# Fitting a helical minibinder to a Mesorhizobium Aha1-like domain

This site asked a binder to cover methionines and aromatic rings while accommodating the charged side chains and exposed loop backbone among them. Burying nonpolar surface is generally favorable, but stripping water from a polar group is costly unless it finds a new partner. The target was the Activator of Hsp90 ATPase homologue 1/2-like C-terminal domain-containing protein from Mesorhizobium, and the binder was a three-helix protein of 77 residues.

Target sequence: MTDQTIDTPTNDPVIIITRTFDAPRALMFKLFTDPYHLVRFWGPEGSTYPVCEMDVRPGGQWRLTMRFADGSEYPTNSVYLEIAPPERIVYRDAPLDRSQWQDTLPPSDMVTTILFEDAGGKTRIVANIRANSIAARDMAVKMGFGQMVMASYGRLEAYLKTL

Starting binder sequence: MTEDEVIDELADALVALLDGDPDAEERIDRLAREAFRVSGLPADPNDPGGVSDESAFDLGELFIKVVIQVRRRLRAQ

Predicted complex (target, then binder):
């Protein structure tokens, strides 16, 4: 049974994405913190990842470059703020040096909290994506951030079946 | 509109927003709904249901390409 929602509360600048996976928290946490696994489900189908470097600790960088079939590349850079196995990951989508921010234009500078909740041996993932303002949250919504995350979760569900 | 036309127009509108154009947000609203439509999704961005994984992947790729095009435009300034 798959439980999935995207919620955008009126008075809080967040996008809340919820989905339940048929796997225990320890496995799900591993998949989100191991670059070998992450690149096999993150982002749209057909993407490749010439760069995925993950220093999984508070203050560590996560550098990810997505490459499309036409050869264009989309680099992102995130900083982990909290790592609490097996239940929580917090990261910020913009680099600590704001001079690099222009290369990850909107809606960058968002903070994502991923909670891994035990659901009877399954895992309910709750992703809280926090923007700086309601307007910035609304822009991220208009740019399909919720749909993109949910698509990645669809790939993750398929990937789990291969493990 | 074609997918490429939506990408170009949305990139232009986003740059206009960053430049302070008061009409940019309305343009973005229209173009974002068009981006959902050309990707095969419901126009309501908050509706996760009824959407194939294929359509959601198409939309994700579209918006990433929009950001790439915005970045290219800003670098040219």
């Amino acid at each position: 049974m798959t439980d999935q929602t995207i919620d955008t509360p009126t008075n809080d600048p967040v996008i809340i994405i919820t989905r339940t996976f048929d796997a225990p928290r320890a496995l799900m946490f591993k998949l989100f913190t191991d670059p070998y696994h992450l690149v096999r489900f993150w982002g749209p189908e057909g993407s490749t990842y010439p760069v995925c470097e993950m220093d999984v600790r508070p203050g560590g960088q996560w550098r990810l470059t997505m490459r499309f079939a036409d050869g264009s590349e989309y680099p992102t850079n995130s900083v982990y703020l909290e790592i609490a196995p097996p239940e929580r990951i917090v990261y910020r989508d913009a680099p600590l040096d704001r001079s690099q921010w222009q290369d990850t234009l909107p809606p960058s500078d968002m903070v994502t909290t991923i909670l891994f909740e035990d659901a009877g041996g399954k895992t309910r993932i709750v992703a809280n994506i926090r923007a700086n303002s309601i307007a910035a949250r609304d822009m991220a919504v208009k740019m399909g951030f919720g749909q993109m995350v949910m698509a990645s979760y669809g790939r993750l569900e398929a990937y789990l079946k291969t493990l | 509109m074609t997918e490429d036309e939506v990408i170009d127009e949305l990139a232009d509108a986003l740059v206009a927003l960053l430049d302070g154009d008061p009409d940019a947000e309305e343009r973005i609203d229209r173009l974002a709904r068009e981006a959902f439509r050309v990707s095969g999704l419901p126009a309501d961005p908050n509706d996760p249901g009824g959407v194939s994984d294929e359509s959601a992947f198409d939309l994700g790729e579209l918006f990433i390409k929009v950001v790439i095009q915005v970045r290219r435009r800003l670098r040219a300034q």

All structures and effects on binding described here were computed, not measured. Each variant was made from, and compared with, the baseline, meaning the best design up to that point.

## 1. D29→E and I64→W

Combining D29→E in helix 2 with I64→W in helix 3 was predicted to be deleterious, and neither was kept. Glutamate preserved the salt bridge to target K142. Tryptophan retained isoleucine's contacts with target F68 and Y74 and added P44, M66 and M148, while binder R71 replaced L18 against target L105. The ring may have been too bulky, but the two mutations were not separated.

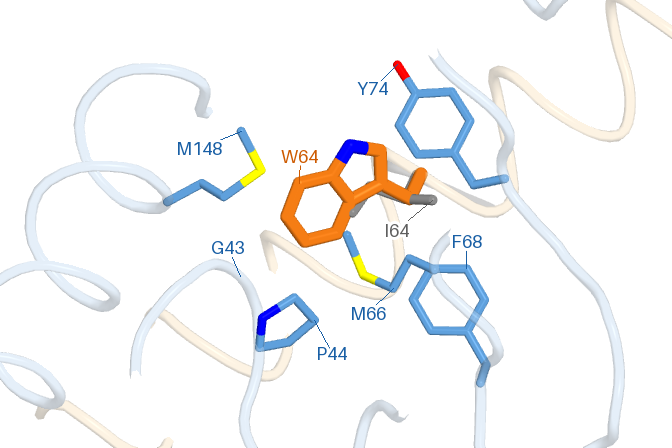
I64→W, with the old side chain in gray, the new one in orange, and target residues including P44, M66, F68, Y74 and M148 in blue. The close-ups each come from a single predicted structure, whose polar contacts are dashed; only those that persist from model to model count as bonds in the text.

## 2. V67→R

Predicted binding was essentially unchanged by V67→R in helix 3, so valine stayed. Arginine kept the contact with target Y74, reached W101 and P107, and hydrogen-bonded to the backbone of P106. The cost of ordering and partly desolvating a long, charged side chain may have offset those additions.

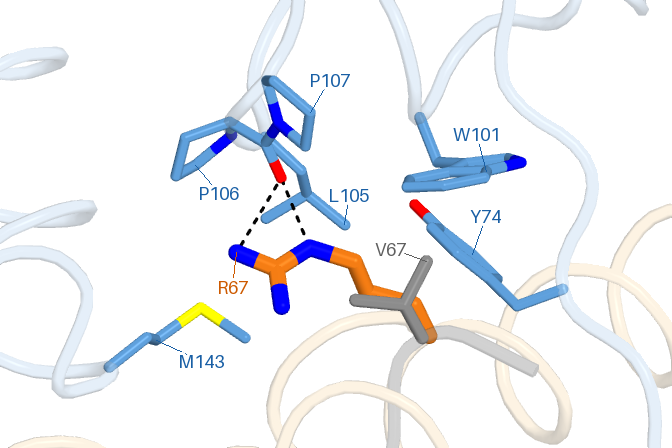
V67→R with target Y74, W101, P106 and P107.

## 3. F57→S

With F57→S in helix 3, predicted affinity increased, and the variant became the baseline. Phenylalanine had lain against target P44, E45, A151 and R155. Serine kept P44 and hydrogen-bonded to the backbone of E45, suggesting that a small polar group suited this partly charged patch. Binder E61 also reached target P44, and binder R71 met target L96 and W101, so removing the ring may have let the helix settle.

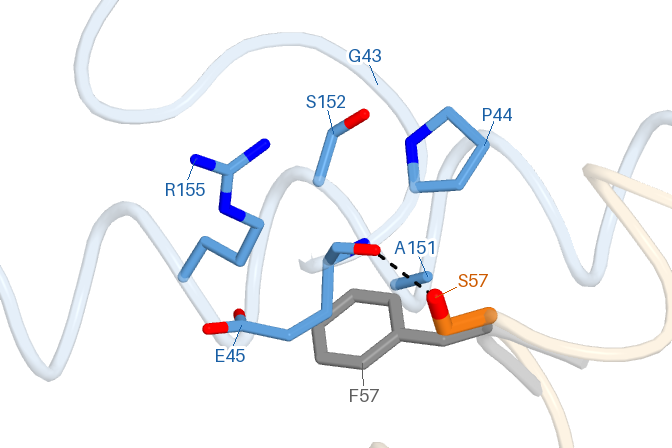
F57→S beside target P44, E45, A151 and R155.

## 4. L74→H

L74→H, near the end of helix 3, was predicted to be neutral and was not retained. Leucine had rested on target Q100, whereas histidine only grazed S99. Binder V67 and R71 both lost target W101, and R71 also lost L96, suggesting that these contacts contributed little.

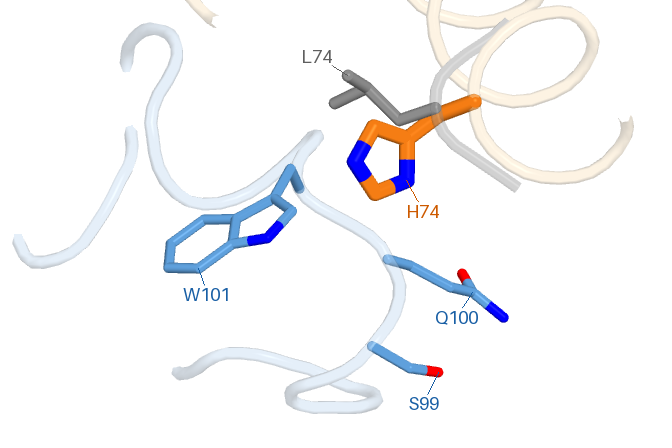
L74→H near target S99, Q100 and W101.

## 5. P45→T

The loop mutation P45→T came out level in the prediction, leaving proline in place. Proline had contacted target V141 and made a backbone hydrogen bond to Q147, while threonine merely brushed Q147. The contacts did not explain why that loss was tolerated.

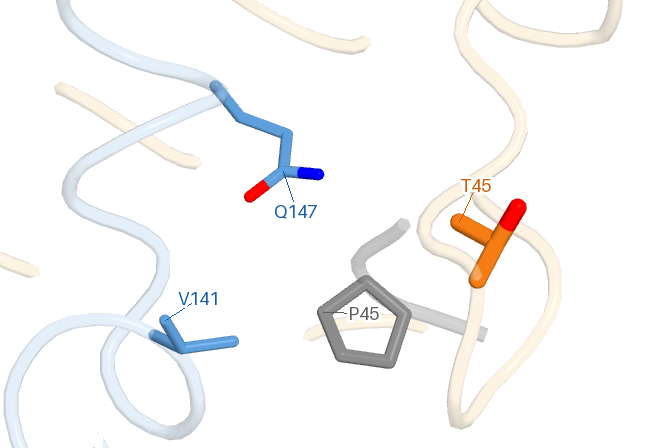
P45→T with target V141 and Q147.

## 6. F63→M

F63→M in helix 3 was predicted to stabilize the complex and was carried forward. Both side chains lay against target M143, and elsewhere binder R71 lost target L96, so the contacts offered no clear reason. A flexible thioether may simply have fitted against the target methionine more comfortably than a rigid ring.

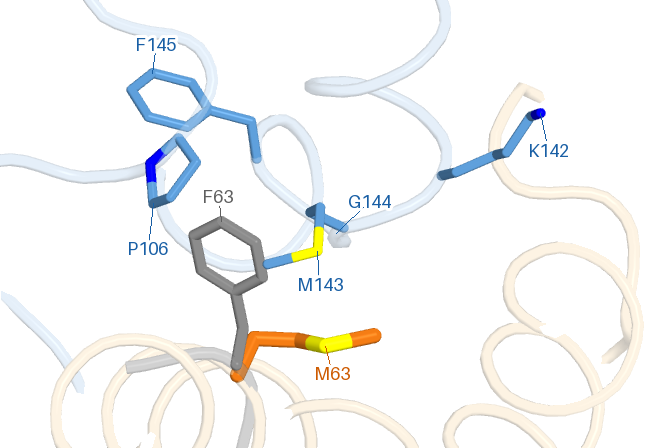
F63→M with target K142, M143, G144 and F145.

## 7. P48→V and G60→A

The variant pairing P48→V in the loop with G60→A in helix 3 came out ahead in the prediction, and both entered the baseline. Proline had only skimmed target Q4 and M150, whereas valine sat against I6 and M150. Alanine firmed up glycine's marginal contacts with target P44 and M148, and binder D53 gained target G154. Both mutations plausibly filled space, and alanine also favors a helix, but neither could be credited alone.

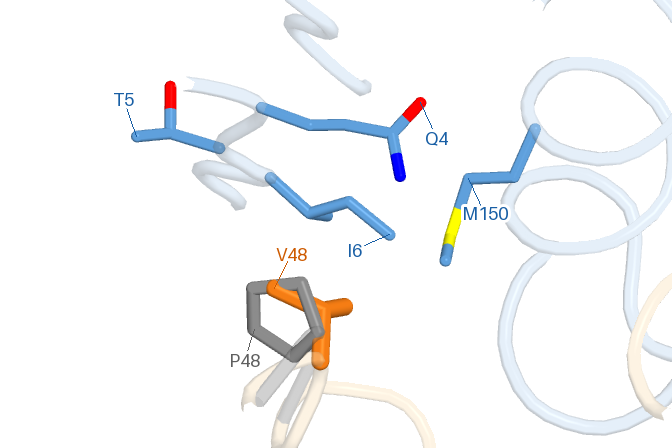
P48→V with target Q4, T5, I6 and M150.

## 8. E61→M

E61→M in helix 3 left predicted affinity about where it was and was set aside. Methionine touched target P44 and F68 as glutamate had, suggesting that the charge was not essential. Binder K65 lost its contact with target F68 and its salt bridge to D70, without an evident net penalty.

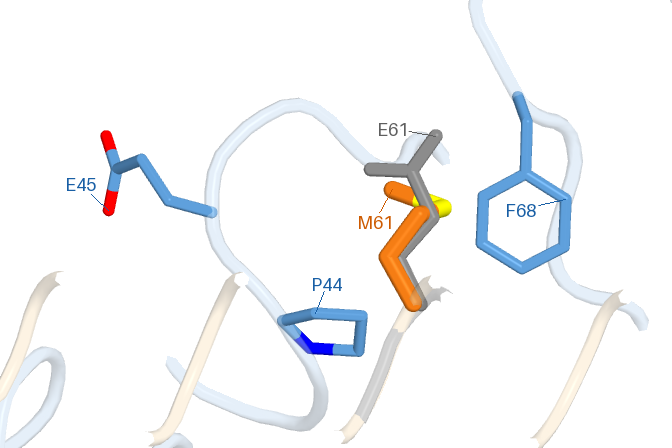
E61→M beside target P44, E45 and F68.

## 9. V67→Y

The prediction for V67→Y in helix 3 was neutral, and the baseline stood. Tyrosine kept target Y74 but exchanged W101 for P106 and M143. Binder I68 gained target F68 and S72, and binder R71 gained target P75. As with arginine here, a longer reach brought no predicted advantage.

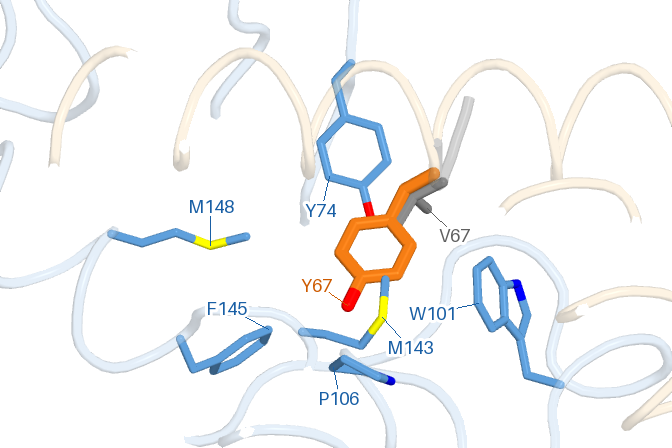
V67→Y among target Y74, W101, P106 and M143.

## 10. K65→A

After K65→A in helix 3, predicted binding was effectively unchanged, so lysine remained. Alanine made no persistent target contact, giving up both F68 and the salt bridge to D70. Exposed ion pairs often contribute little because water competes for both partners, although new contacts from binder V48 to target Q4 and T5 may also have compensated.

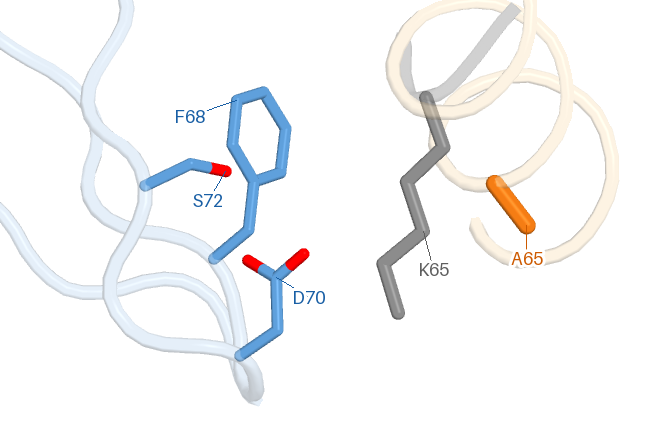
K65→A with target F68, D70 and S72.

## 11. E61→P and V67→F

Together, E61→P and V67→F in helix 3 were predicted to destabilize the complex severely, and both were dropped. The binder adopted a different pose. Proline retained target F68 but lost P44, and phenylalanine met target M143 in place of Y74 and W101. Proline lacks the amide hydrogen needed within a helix, making it the likelier cause, though it was not tested alone.

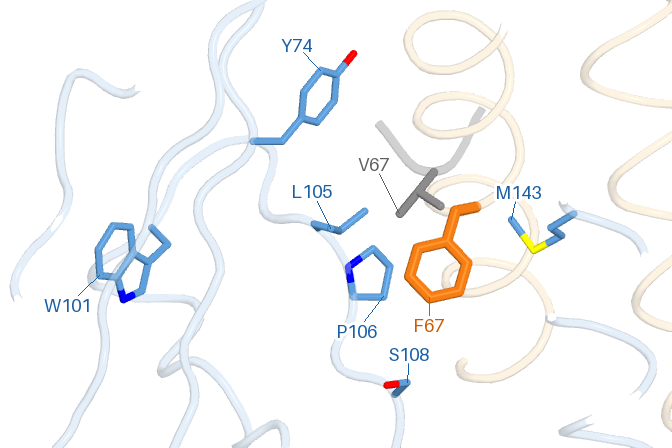
V67→F with target Y74, W101, L105 and M143.

## 12. V48→T

V48→T in the loop came out neither ahead nor behind in the prediction, and valine was kept. Threonine, similar in shape but with a hydroxyl replacing one methyl, held target I6 and lost M150. That methionine contact therefore appeared dispensable for this residue.

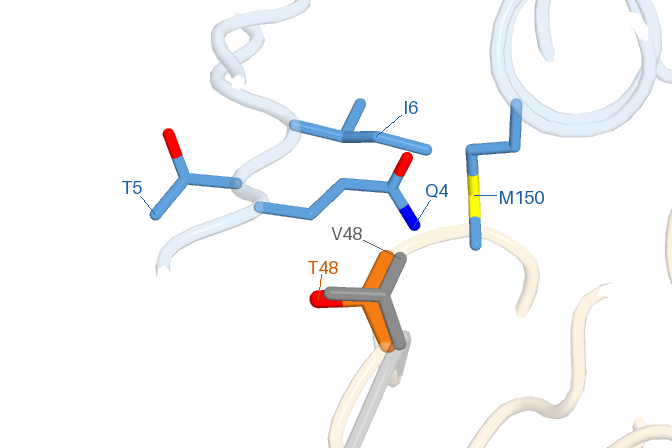
V48→T beside target Q4, T5, I6 and M150.

## 13. M63→W and I68→H

Predicted affinity decreased with M63→W and I68→H in helix 3, so neither was adopted. Tryptophan kept target M143 and added K142, including a hydrogen bond to its backbone. Histidine lost isoleucine's contact with target Y74 and found no lasting replacement. Farther away, binder V48 and D53 lost target M150 and G154, respectively, although other contacts formed. Either added bulk at position 63 or lost nonpolar contact at 68 could have been responsible.

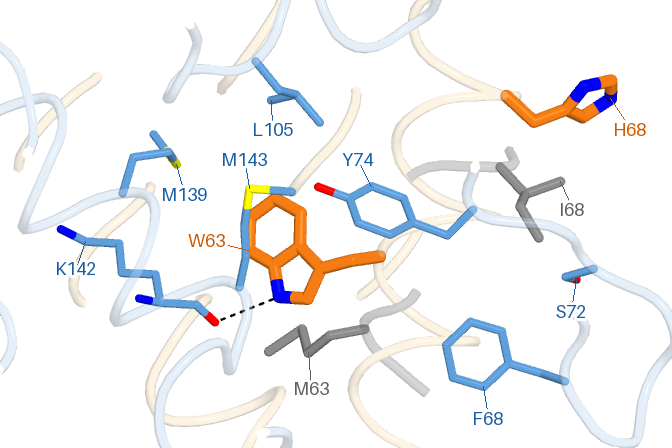
M63→W and I68→H with target F68, Y74, K142 and M143.

## 14. P45→V and E61→P

The combination of P45→V in the loop and E61→P in helix 3 came out far behind in the prediction and was discarded. Valine lost the contacts with target V141 and Q147, and the new proline again lost target P44. The binder shifted, pulling its I28 from target M139 and its D29 and A32 from target K142. Two large predicted losses sharing E61→P pointed toward a disturbed helix, without excluding a contribution from the accompanying mutations.

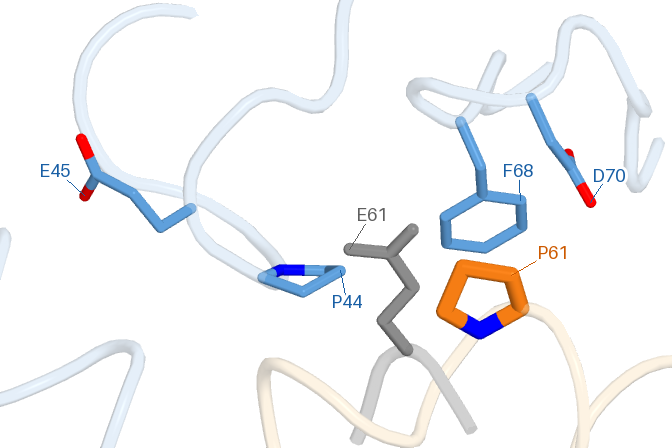
E61→P with target P44, E45, F68 and D70.

## 15. A56→F and K65→G

A56→F with K65→G, both in helix 3, was predicted to be beneficial, and this became the baseline. Phenylalanine kept alanine's contacts with target Q147 and A151 and extended to Q4 and M150. Glycine gave up target F68 and the D70 salt bridge.

In the loop, binder N46 reached target I6, and binder V48 left target M150 while gaining a backbone hydrogen bond to Q4. Binder S57 lost target P44 and its hydrogen bond to E45, so that bond was apparently not essential. The ring plausibly filled space between the target's helix and its N-terminal segment. The neutral prediction for K65→A fitted that reading, but glycine's own effect was not isolated.

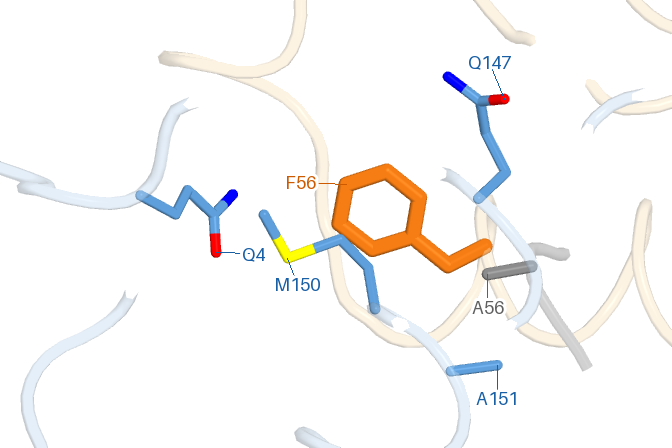
A56→F among target Q4, Q147, M150 and A151.

## 16. F36→Y

F36→Y in helix 2 made no appreciable difference to predicted binding and was not carried forward. Tyrosine stayed against target Q147, lost G144, and formed hydrogen bonds to Q147 and the backbone of V141. These bonds may only have repaid the cost of taking the hydroxyl out of water.

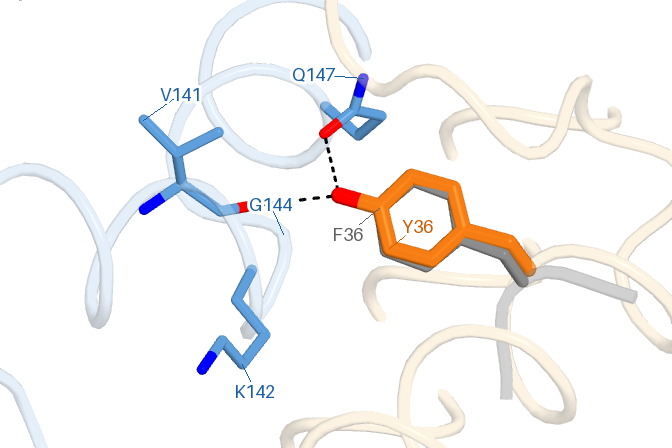
F36→Y with target V141, K142, G144 and Q147.

## 17. A32→Q and I64→M

Predicted affinity held about steady with A32→Q in helix 2 and I64→M in helix 3, leaving the baseline as it was. Glutamine engaged target K142 more fully than alanine had, but binder D29 lost its packing against that lysine. Methionine kept target P44 and F68 and added M148. The mutations may each have been neutral, or their effects may have cancelled.

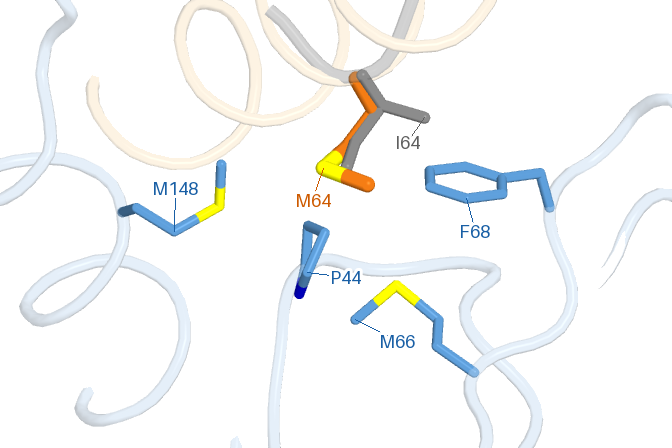
I64→M with target P44, M66, F68 and M148.

## What the predictions favored

The best design was variant 15, which came out far ahead of the start in the prediction and had a confidently modelled interface. It carried P48→V, A56→F, F57→S, G60→A, F63→M and K65→G.

Final binder sequence: MTEDEVIDELADALVALLDGDPDAEERIDRLAREAFRVSGLPADPNDVGGVSDESFSDLAELMIGVVIQVRRRLRAQ

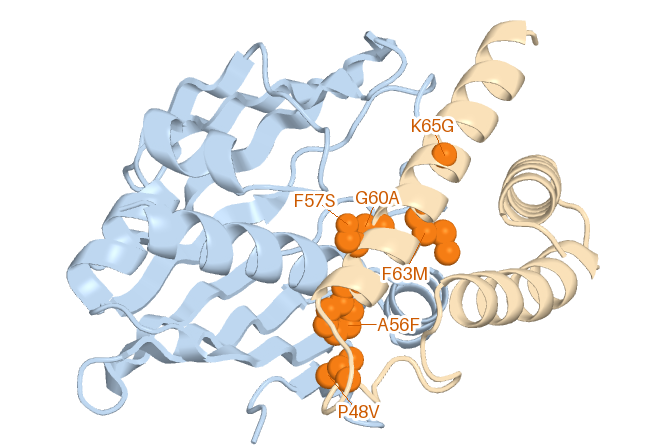
The final complex, with the target in pale blue, the binder in pale orange, and side chains that differ from the start as orange spheres.

The predictions favored a largely nonpolar face on binder helix 3, with size matched to each position. The clearest evidence, from single mutations, supported a small polar residue at 57 and flexible methionine at 63 against target M143. Paired mutations supported an aromatic ring at 56 beside target Q147 and M150, alanine at 60 against target M148, and valine at loop position 48 against target I6, where threonine served about equally well. Aliphatic residues at binder 64, 67 and 68 covered target F68.

Around that face, binder L10, L14 and I28 covered target M143 and M139, binder F36 met target Q147, and the loop backbone hydrogen-bonded to target Q4 and Q147. Binder D29 and D53 formed salt bridges with target K142 and R19, respectively, although the need for those charges was not tested.

The predictions argued most strongly against proline at binder position 61, within helix 3, and more tentatively against tryptophan at 63 or 64 and histidine at 68, all seen only in paired mutations. They gave little reason to preserve the salt bridge at 65, enlarge residue 67 or add hydrogen bonds at 36. Overall, they favored an intact helix with well-fitted side chains over simply accumulating contacts.